The surface this antibody Fv covers is a group of strands and a connecting loop on the large ribosomal subunit protein bL21 from the Microgenomates group. All structures and binding effects described here come from computation, and none has been tested experimentally.

Target sequence: MKYAVMAISGSQYLVEESKQYTVDRLKAKEGDKLNSNQVLLIVDDKSVKIGQPLVKDAKIEYKVIKHYKGKKLRVFTYKAKSRYRRRIGFRPYLTDIQILKISTATKAKK

Starting design: VH: EVQLQQSGAELVKPGASVKLSCTASGFGITFRLIHWVKQRPEQGLEWIGRIFPAYNLIKYDPKFQGKATITADTSSNAAYLQLSSLTSEDTAVYFCARLEDARFYWGQGTLVTVSS VL: DIVLTQSPASLAVSLGQRATISCRASESLVDEGEKDLHWYQQKPGQPPKLLIYRASNLESGIPTRFSGSGSRTDFTLTINPVEADDVATYYCQQTKSSLRAFGGGTKLEIK

This is the structural model for those sequences.
């Protein structure tokens, strides 16, 4: 089981191969397969690779699944009328991605 | 020098719980995998689970789901194994180990004896 | 899940002779160019002691009469010549996956 911490869309995500994740909206098109080198950590059952700040020669392959607006989020606030709560709606722009592969270059090099 | 120091032997009654400790010296556990392994008397090694403390990434062998609880405390540089609802099947030596990057360090083991 | 099958379960060998212990994996243990199979010696009352890592690399402080070989799924620990101090149980371990990490063990005895 291989995990990585990747930086994408301005945040960091703990990701696992073959799993899907919801991130802030990406500019890539649905169906695109992309590579990222923004890898801060790779860990599996046999090794730990810590970035300084990035893990050398690391690559995460992922596929953009879909873009959408998220569910409405509710925020409670109190106003001068102390008995009433005011609900504020917000719908984030999101992208679902699927992690395809987490890898590094061959160990035979530095 | 890298060492894993385990807590002392335990004699416990059926149905009770026990919490075993594994304290690291010579390295910090935060960004390391700490494994737990069970060995019943005169039997083989059984992997229980492991923890990666930095992100609290815990994995168990399904055989130990509900029996074992693995935790860590980075401030004390220690990992813990809790065993619940003890039975005679839990009588064993329990090892903690660091088994990564071809650098393998084992604790000395903790004997847990469950007796009526 | 990877299944490790270790054979024989026990082995009796005369002093000075060769002992051969086999470990077979249900799938390749090659991962990122490395063979993720390791060998341990364990004596009663002690933790496992690493002998060979990544199939064929001798751990520091281990006598050269211990050696490991193998590829992909079939691995061998060889002790040649066998000495009295080698009476122990030997385990293979795979680190490609954490589940079912250990072979069943081989008990070595002197005849």
């Amino acid at each position: 089981m291989k995990y990585a911490v990747m930086a994408i869309s301005g945040s960091q995500y703990l990701v696992e191969e073959s799993k899907q994740y919801t991130v802030d909206r990406l500019k890539a098109k649905e169906g695109d397969k992309l590579n990222s080198n923004q890898v801060l950590l790779i860990v599996d059952d046999k090794s730990v690779k810590i970035g300084q700040p990035l893990v050398k020669d690391a690559k995460i392959e992922y596929k953009v699944i879909k873009h959408y607006k998220g569910k409405k989020l509710r925020v409670f606030t109190y106003k001068a009328k102390s008995r009433y709560r005011r609900r504020i709606g917000f719908r984030p722009y999101l992208t679902d991605i699927q992690i395809l592969k987490i890898s590094t270059a061959t160990k035979a090099k530095k | 020098e890298v060492q894993l120091q385990q807590s002392g032997a335990e004699l416990v009654k059926p149905g009770a719980s026990v919490k075993l400790s594994c304290t690291a010296s010579g390295f910090g556990i935060t960004f390391r995998l700490i494994h737990w392994v069970k060995q019943r008397p005169e039997q083989g090694l059984e992997w229980i689970g492991r923890i990666f403390p930095a992100y609290n990434l815990i994995k168990y062998d399904p055989k130990f789901q509900g029996k074992a609880t693995i935790t860590a405390d980075t401030s004390s540089n220690a990992a813990y194994l809790q065993l619940s609802s003890l039975t005679s099947e839990d009588t064993a030596v329990y090892f903690c180990a660091r088994l990564e990057d071809a650098r393998f360090y084992w604790g000395q083991g903790t004997l847990v004896t469950v007796s009526s | 899940d990877i299944v490790l099958t270790q054979s024989p379960a026990s082995l009796a060998v005369s002093l000075g002779q060769r002992a051969t212990i086999s470990c077979r994996a249900s799938e390749s243990l090659v991962d990122e160019g490395e063979k993720d199979l390791h060998w341990y010696q364990q004596k009663p009352g002690q933790p496992p002691k690493l002998l060979i890592y990544r199939a064929s690399n001798l751990e520091s402080g281990i006598p050269t009469r211990f050696s490991g070989s193998g590829s992909r799924t079939d691995f061998t620990l060889t002790i040649n010549p066998v000495e009295a101090d080698d009476v122990a149980t030997y385990y293979c371990q795979q680190t490609k996956s954490s589940l079912r990490a250990f072979g069943g063990g081989t008990k070595l005895e002197i005849k």

Residues are numbered sequentially along each chain, without an antibody numbering scheme. The target's strands present the nonpolar side chains Val5, Leu14, Leu41, Val43, Val48 and Ile50, while its loop carries the oppositely charged Asp45 and Lys46. Initially, heavy CDR-H1 and CDR-H2 lie over the strands, and residues from both chains meet the loop. Each candidate is built from and compared with the template, meaning the best design so far.

## Candidate 1: heavy 55 and light 31

With heavy Y55K and light D31L, predicted affinity falls sharply. In the template, heavy Tyr55 rests against target Val5, Leu14 and Leu41, while light Asp31 forms a salt bridge and a backbone hydrogen bond with target Lys46. The candidate has no reliable modeled pose. It introduces a charge at a nonpolar patch and removes one from an ion pair, so either substitution could be responsible.

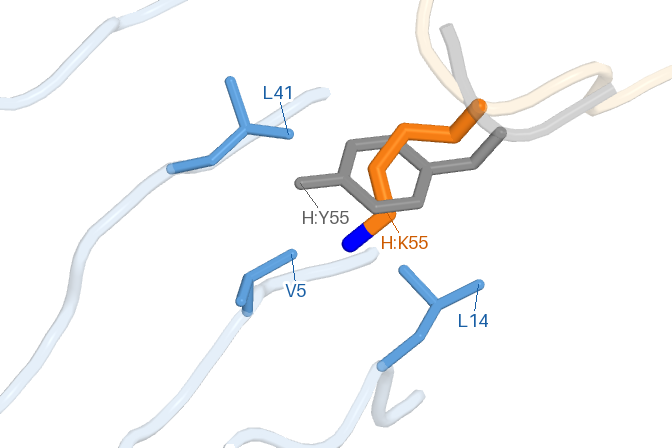
Heavy Y55K is overlaid on the template's pose near target Val5, Leu14 and Leu41, with the old side chain gray, the new one orange and target residues blue. Each close-up shows one of several predicted models, with close polar atoms joined by dashes; the text counts only contacts that most of the models share.

## Candidate 2: heavy 101

Heavy D101Y is predicted to bind much worse. Heavy Asp101, in CDR-H3, touches target Ser47 and hydrogen-bonds to the backbones of target Lys46 and Val48. With tyrosine, the complex cannot be modeled with confidence. A bulky ring may fit poorly where the two backbones approach so closely.

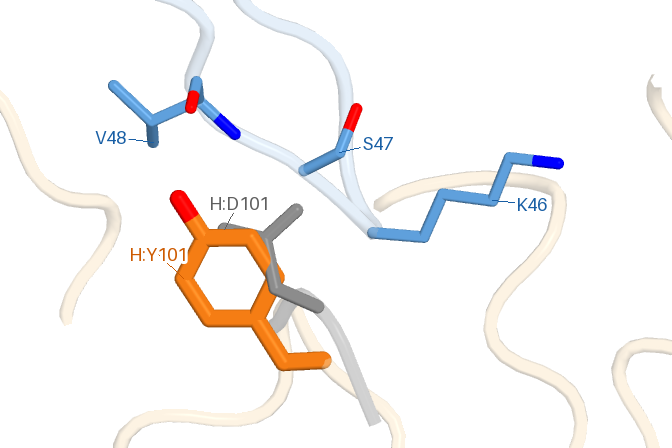
Heavy D101Y is overlaid on the template's pose beside target Lys46, Ser47 and Val48.

## Candidate 3: heavy 50

Heavy R50K brings a large drop in predicted affinity. Heavy Arg50, in CDR-H2, forms a salt bridge with target Asp45. Lysine keeps the charge but is shorter and offers fewer hydrogen-bonding directions, which may matter in this template, although no dependable pose is available to confirm it.

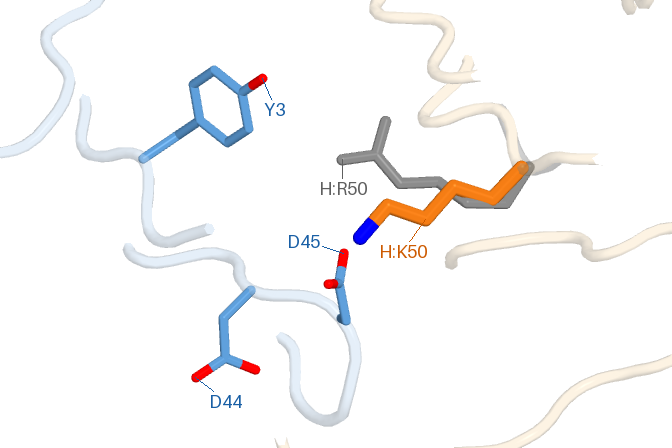
Heavy R50K is overlaid on the template's pose near target Tyr3, Asp44 and Asp45.

## Candidate 4: heavy 33 and 52

The pair heavy L33V/F52I is predicted to bind far worse. Heavy Leu33 contacts target Val43, Asp45 and Val48, and heavy Phe52 covers target Leu41, Val43 and Val48. Both replacements are smaller and branch close to the backbone, so they may leave this shared patch underfilled. The candidate's placement is uncertain, and the two effects cannot be separated.

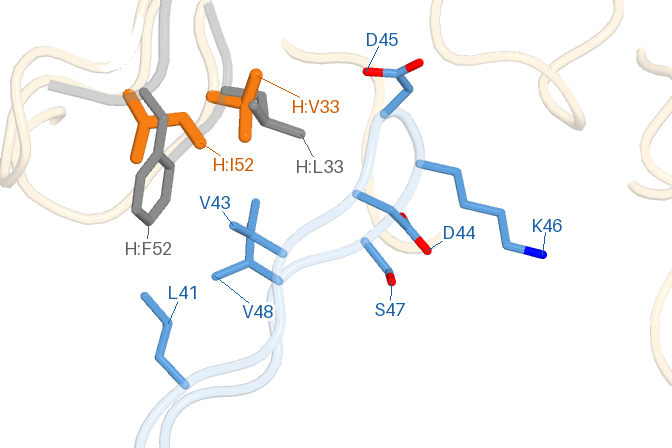
Heavy L33V/F52I is overlaid on the template's pose near target Leu41, Val43, Asp45 and Val48.

## Candidate 5: heavy 100 and 101, light 95

Combining heavy E100Q/D101Y with light T95E lowers predicted affinity steeply. In the template, heavy Glu100 only brushes target residues 46 to 48, and light Thr95 grazes target Lys46. A glutamate might suit that lysine, but no credible pose emerges. Heavy D101Y was damaging enough alone to account for the result, so little is learned about its companions.

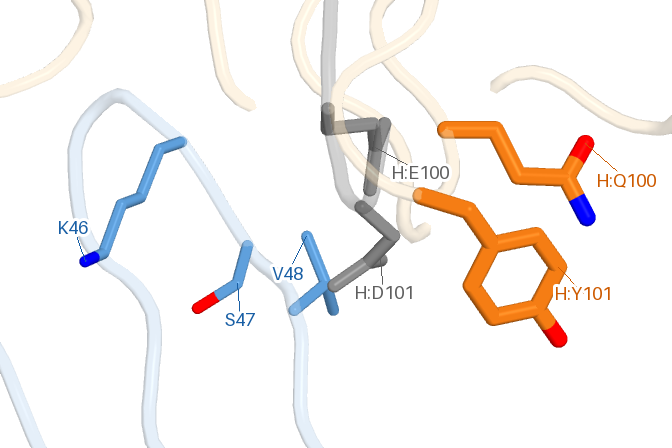
Heavy E100Q/D101Y is overlaid on the template's pose beside target Lys46, Ser47 and Val48.

## Candidate 6: heavy 50

For heavy R50N, predicted affinity falls a long way. Asparagine is short and neutral and cannot reproduce the salt bridge from heavy Arg50 to target Asp45. As with lysine, the model finds no convincing arrangement, suggesting that this template depends on arginine's reach or geometry.

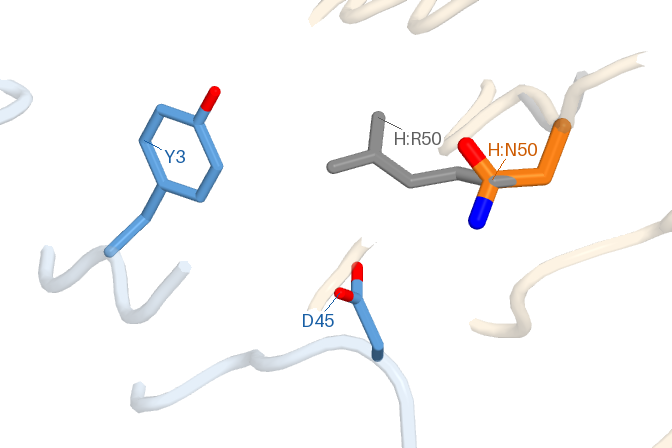
Heavy R50N is overlaid on the template's pose near target Tyr3 and Asp45.

## Candidate 7: heavy 52

Heavy F52L on its own is predicted to bind much worse. The ring of heavy Phe52 spans target Leu41, Val43 and Val48, and with leucine the pose becomes unreliable. Since leucine is also hydrophobic, the ring's breadth and flatness are probably what this patch requires.

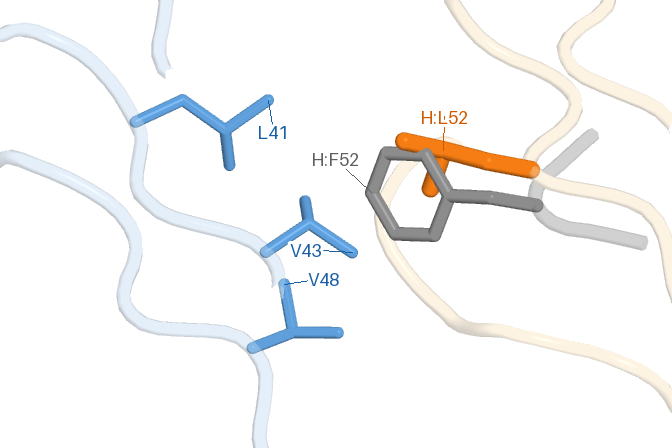
Heavy F52L is shown with target Leu41, Val43 and Val48.

## Candidate 8: heavy 99

With heavy L99N, predicted affinity rises. Heavy Leu99, in CDR-H3, makes only glancing contact with target Asp45 and Lys46, whereas asparagine hydrogen-bonds to the backbone of target Lys46. Heavy Ala102 now also lies against that lysine and bonds to it backbone to backbone, and light Arg100 gains a hydrogen bond to the backbone of target Asp45.

In exchange, heavy Leu33 leaves target Val43, heavy Lys59 loses its salt bridge to target Asp45, and heavy Asp101 draws back from target Ser47. A small amide appears to suit the loop's exposed backbone well enough to outweigh these losses. This candidate becomes the template.

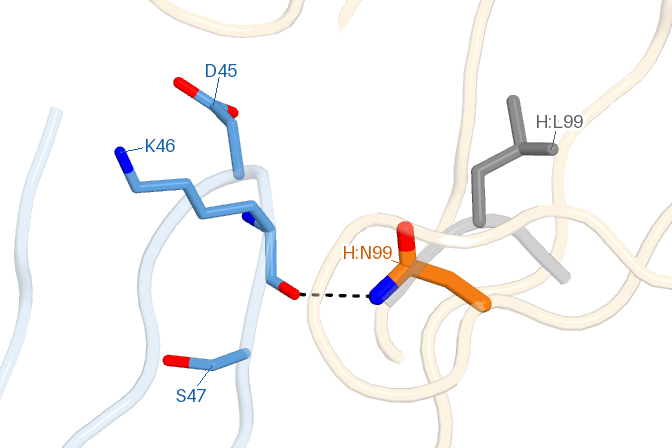
Heavy L99N is shown with target Asp45, Lys46 and Ser47.

## Candidate 9: heavy 55

Heavy Y55F is predicted to bind better. This CDR-H2 ring contacts target Val5, Leu14 and Leu41 both before and after the substitution. Only the hydroxyl is removed, and a likely benefit is that a polar group no longer has to shed water next to a nonpolar surface. The substitution is carried forward.

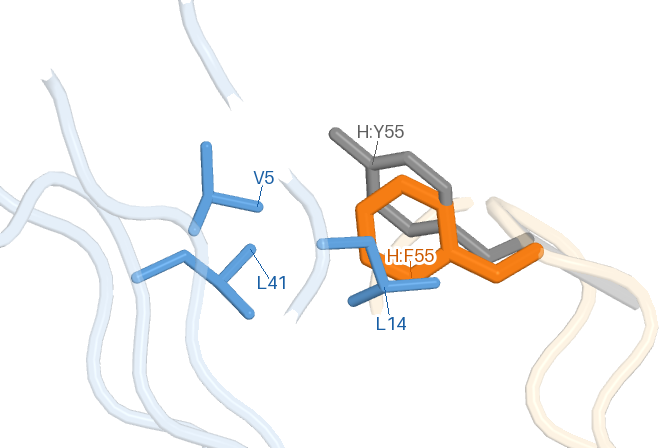
Heavy Y55F is shown with target Val5, Leu14 and Leu41.

## Candidate 10: heavy 50

On the current template, heavy R50K lowers predicted affinity, though less severely than before. Lysine preserves the salt bridge to target Asp45, adds a hydrogen bond to its backbone and touches target Met1, as heavy Leu57 now does too. These added contacts do not explain the decline. The template keeps arginine.

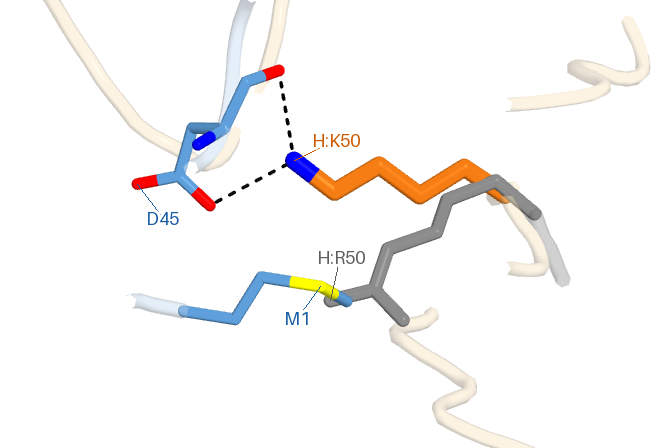
Heavy R50K is shown with target Met1 and Asp45.

## Candidate 11: heavy 99, 101 and 102

Heavy N99H/D101A/A102G is predicted to bind far worse. In the template, heavy Asn99 and Ala102 hold the backbone of target Lys46, while heavy Asp101 is only marginally involved. Histidine changes the hydrogen-bonding geometry, and glycine removes a methyl group and adds flexibility. These changes could loosen CDR-H3, but with no trustworthy pose the loss cannot be assigned to any one substitution.

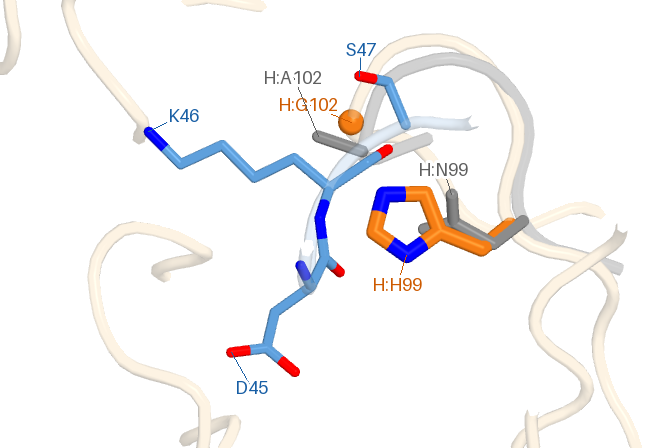
Heavy N99H/A102G is overlaid on the template's pose beside target Asp45, Lys46 and Ser47.

## Candidate 12: light 32 and 98

Predicted affinity falls with light E32Y/S98A. Light Glu32, in CDR-L1, is at the fringe of target Lys2, and the tyrosine instead leans on target Lys107. Light Ala98, in CDR-L3, touches target Asp45 just as serine does. Losing an acid near lysines or a hydroxyl near aspartate could be the cost, but the pair does not distinguish them.

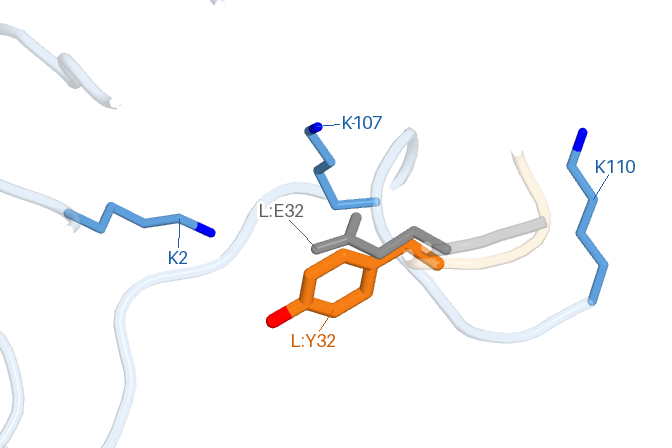
Light E32Y is shown with target Lys2, Lys107 and Lys110.

## Candidate 13: heavy 31

Heavy F31Y leaves predicted affinity essentially unchanged. Either ring at this CDR-H1 position lies against target Leu41 and Ile50, so the hydroxyl seems to be tolerated. A salt bridge appears between light Glu32 and target Lys2 without a net benefit. The template keeps phenylalanine.

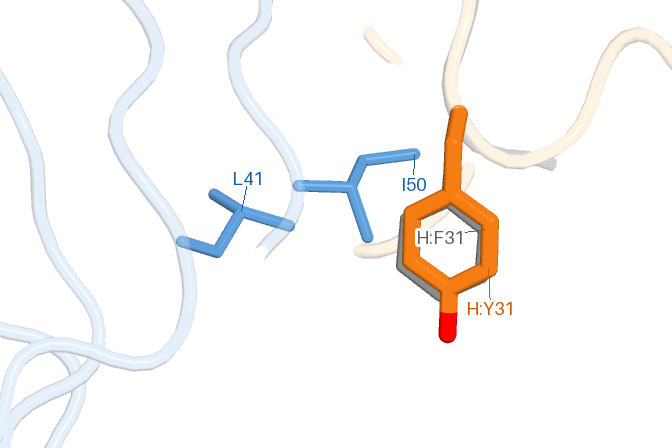
Heavy F31Y is shown with target Leu41 and Ile50.

## Candidate 14: heavy 104 and light 95

Heavy F104L together with light T95L is predicted to bind better. Heavy position 104 has no sustained target contact with either side chain, and light position 95 still only grazes target Lys46. Light Arg100 even loses its hydrogen bond to the backbone of target Asp45. The contacts do not account for the gain, which might come from how CDR-H3 and CDR-L3 are supported within the antibody. Both substitutions enter the template.

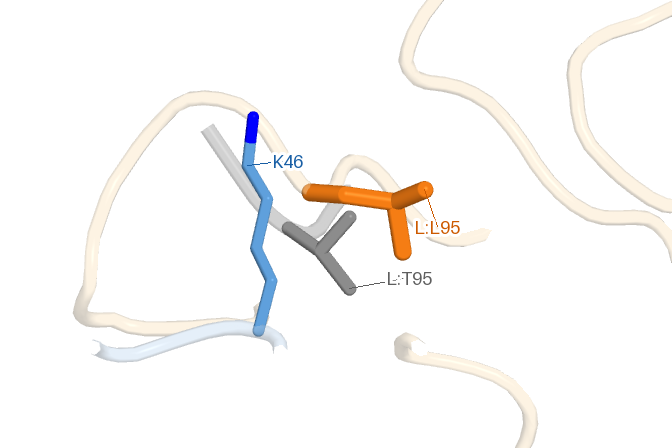
Light T95L is shown with target Lys46.

## Candidate 15: light 31, 98 and 100

Light D31K/S98G/R100S causes a large fall in predicted affinity. Light Asp31 pairs with target Lys46 in the template, but its replacement loses that salt bridge and puts a positive charge near target Lys2. Light Gly98 trades serine's packing against target Asp45 for a backbone hydrogen bond, and light Ser100 gives up arginine's faint contact with the same residue. Heavy Leu33 gains contact with target Lys46. Charge reversal is a plausible cause of the loss, though it is not isolated here.

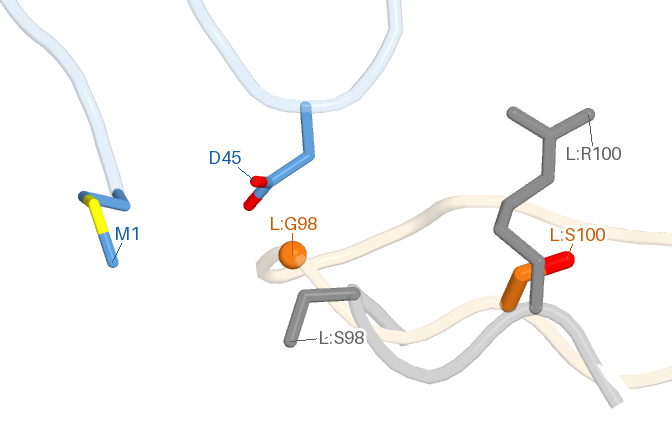
Light S98G/R100S is shown with target Met1 and Asp45.

## Candidate 16: heavy 58

With heavy I58L, predicted affinity holds about level. Neither isomer at this CDR-H2 position makes lasting contact with the target, which is consistent with a neutral exchange. The template is unchanged.

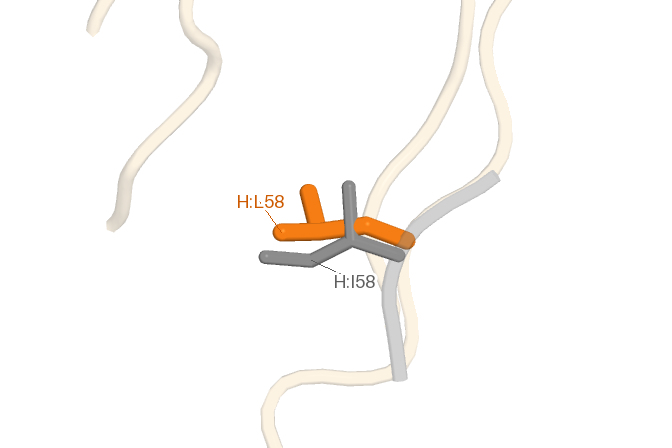
Heavy I58L is shown with no target residue near enough to draw.

## Candidate 17: heavy 31

Heavy F31Y, made on the present template, is again predicted to bind about as well. Tyrosine retains phenylalanine's contacts with target Leu41 and Ile50, suggesting that the shared ring does the work. The substitution is not adopted.

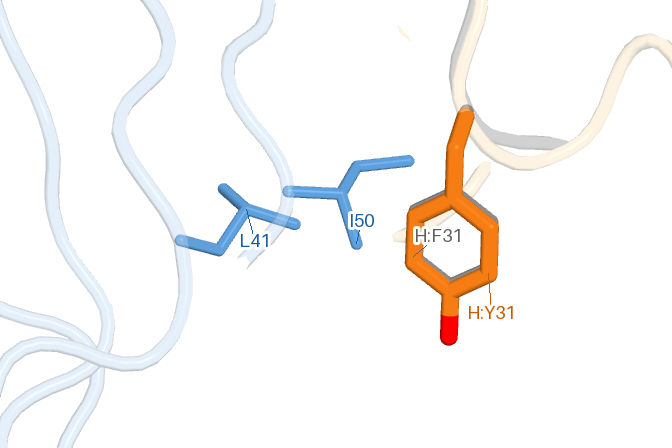
Heavy F31Y is shown beside target Leu41 and Ile50.

## Candidate 18: heavy 32, 50 and 58

Predicted affinity rises with heavy R32Y/R50K/I58L. Heavy Lys50 keeps arginine's salt bridge to target Asp45, and also lies against that residue and hydrogen-bonds to its backbone. Heavy Leu58 now just reaches target Met1, while heavy position 32 stays clear of the target. Elsewhere, heavy Phe52 gains contact with target Leu41, and heavy Leu57 with target Met1.

Heavy R50K alone was unfavorable on earlier templates, and heavy I58L alone was neutral. Heavy R32Y might help by reshaping CDR-H1 or removing a positive charge, but it is never tested alone, so the gain belongs to the combination. All three substitutions are kept.

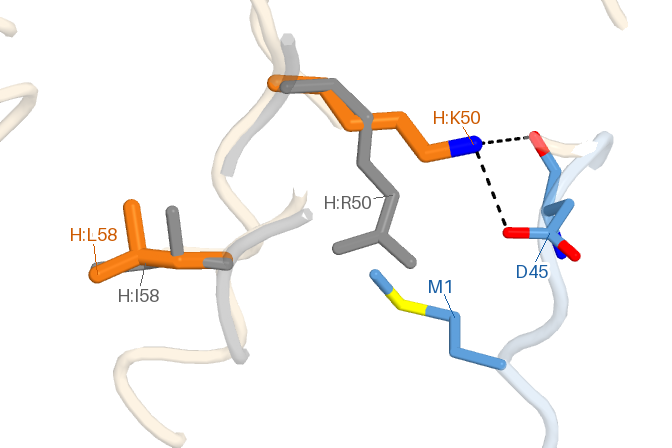
Heavy R50K/I58L is shown with target Met1 and Asp45.

## The resulting design

Candidate 18 is the best design overall, carrying heavy R32Y/R50K/Y55F/I58L/L99N/F104L and light T95L. It is predicted to bind far better than the starting design, and its interface is modeled with confidence.

Final design: VH: EVQLQQSGAELVKPGASVKLSCTASGFGITFYLIHWVKQRPEQGLEWIGKIFPAFNLLKYDPKFQGKATITADTSSNAAYLQLSSLTSEDTAVYFCARNEDARLYWGQGTLVTVSS VL: DIVLTQSPASLAVSLGQRATISCRASESLVDEGEKDLHWYQQKPGQPPKLLIYRASNLESGIPTRFSGSGSRTDFTLTINPVEADDVATYYCQQLKSSLRAFGGGTKLEIK

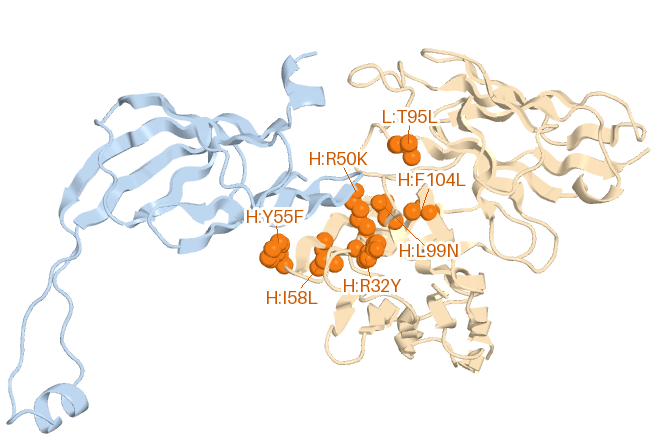
The final complex is shown with the target pale blue, the binder pale orange and side chains that differ from the start as orange spheres.

On the target's strands, the predictions favor aromatic rings. Heavy Phe52 covers target Leu41, Val43 and Val48, where leucine is a poor substitute. Against target Val5, Leu14 and Leu41, heavy position 55 prefers phenylalanine to tyrosine, while heavy position 31 accepts either against target Leu41 and Ile50. Heavy Leu33 on target Val48 and heavy Leu57 on target Met1 and Tyr3 complete this packing.

At the target's loop, the predictions favor complementary charges and compact backbone partners. Target Asp45 takes a positive side chain at heavy position 50, with lysine preferred only as part of the final combination, and also contacts light Ser98. Target Lys46 pairs with light Asp31 and Asp36, while heavy Asn99 and Ala102 hold its backbone. Light Arg54 remains near this lysine as a possible source of repulsion that no candidate addresses.

The predictions argue against shrinking the ring at heavy 52, neutralizing heavy 50 or placing a bulky ring at heavy 101. Less directly, since the evidence comes from combined substitutions, they also discourage a charge at heavy 55, loss of the acid at light 31, and disturbance of the CDR-H3 residues that hold target Lys46.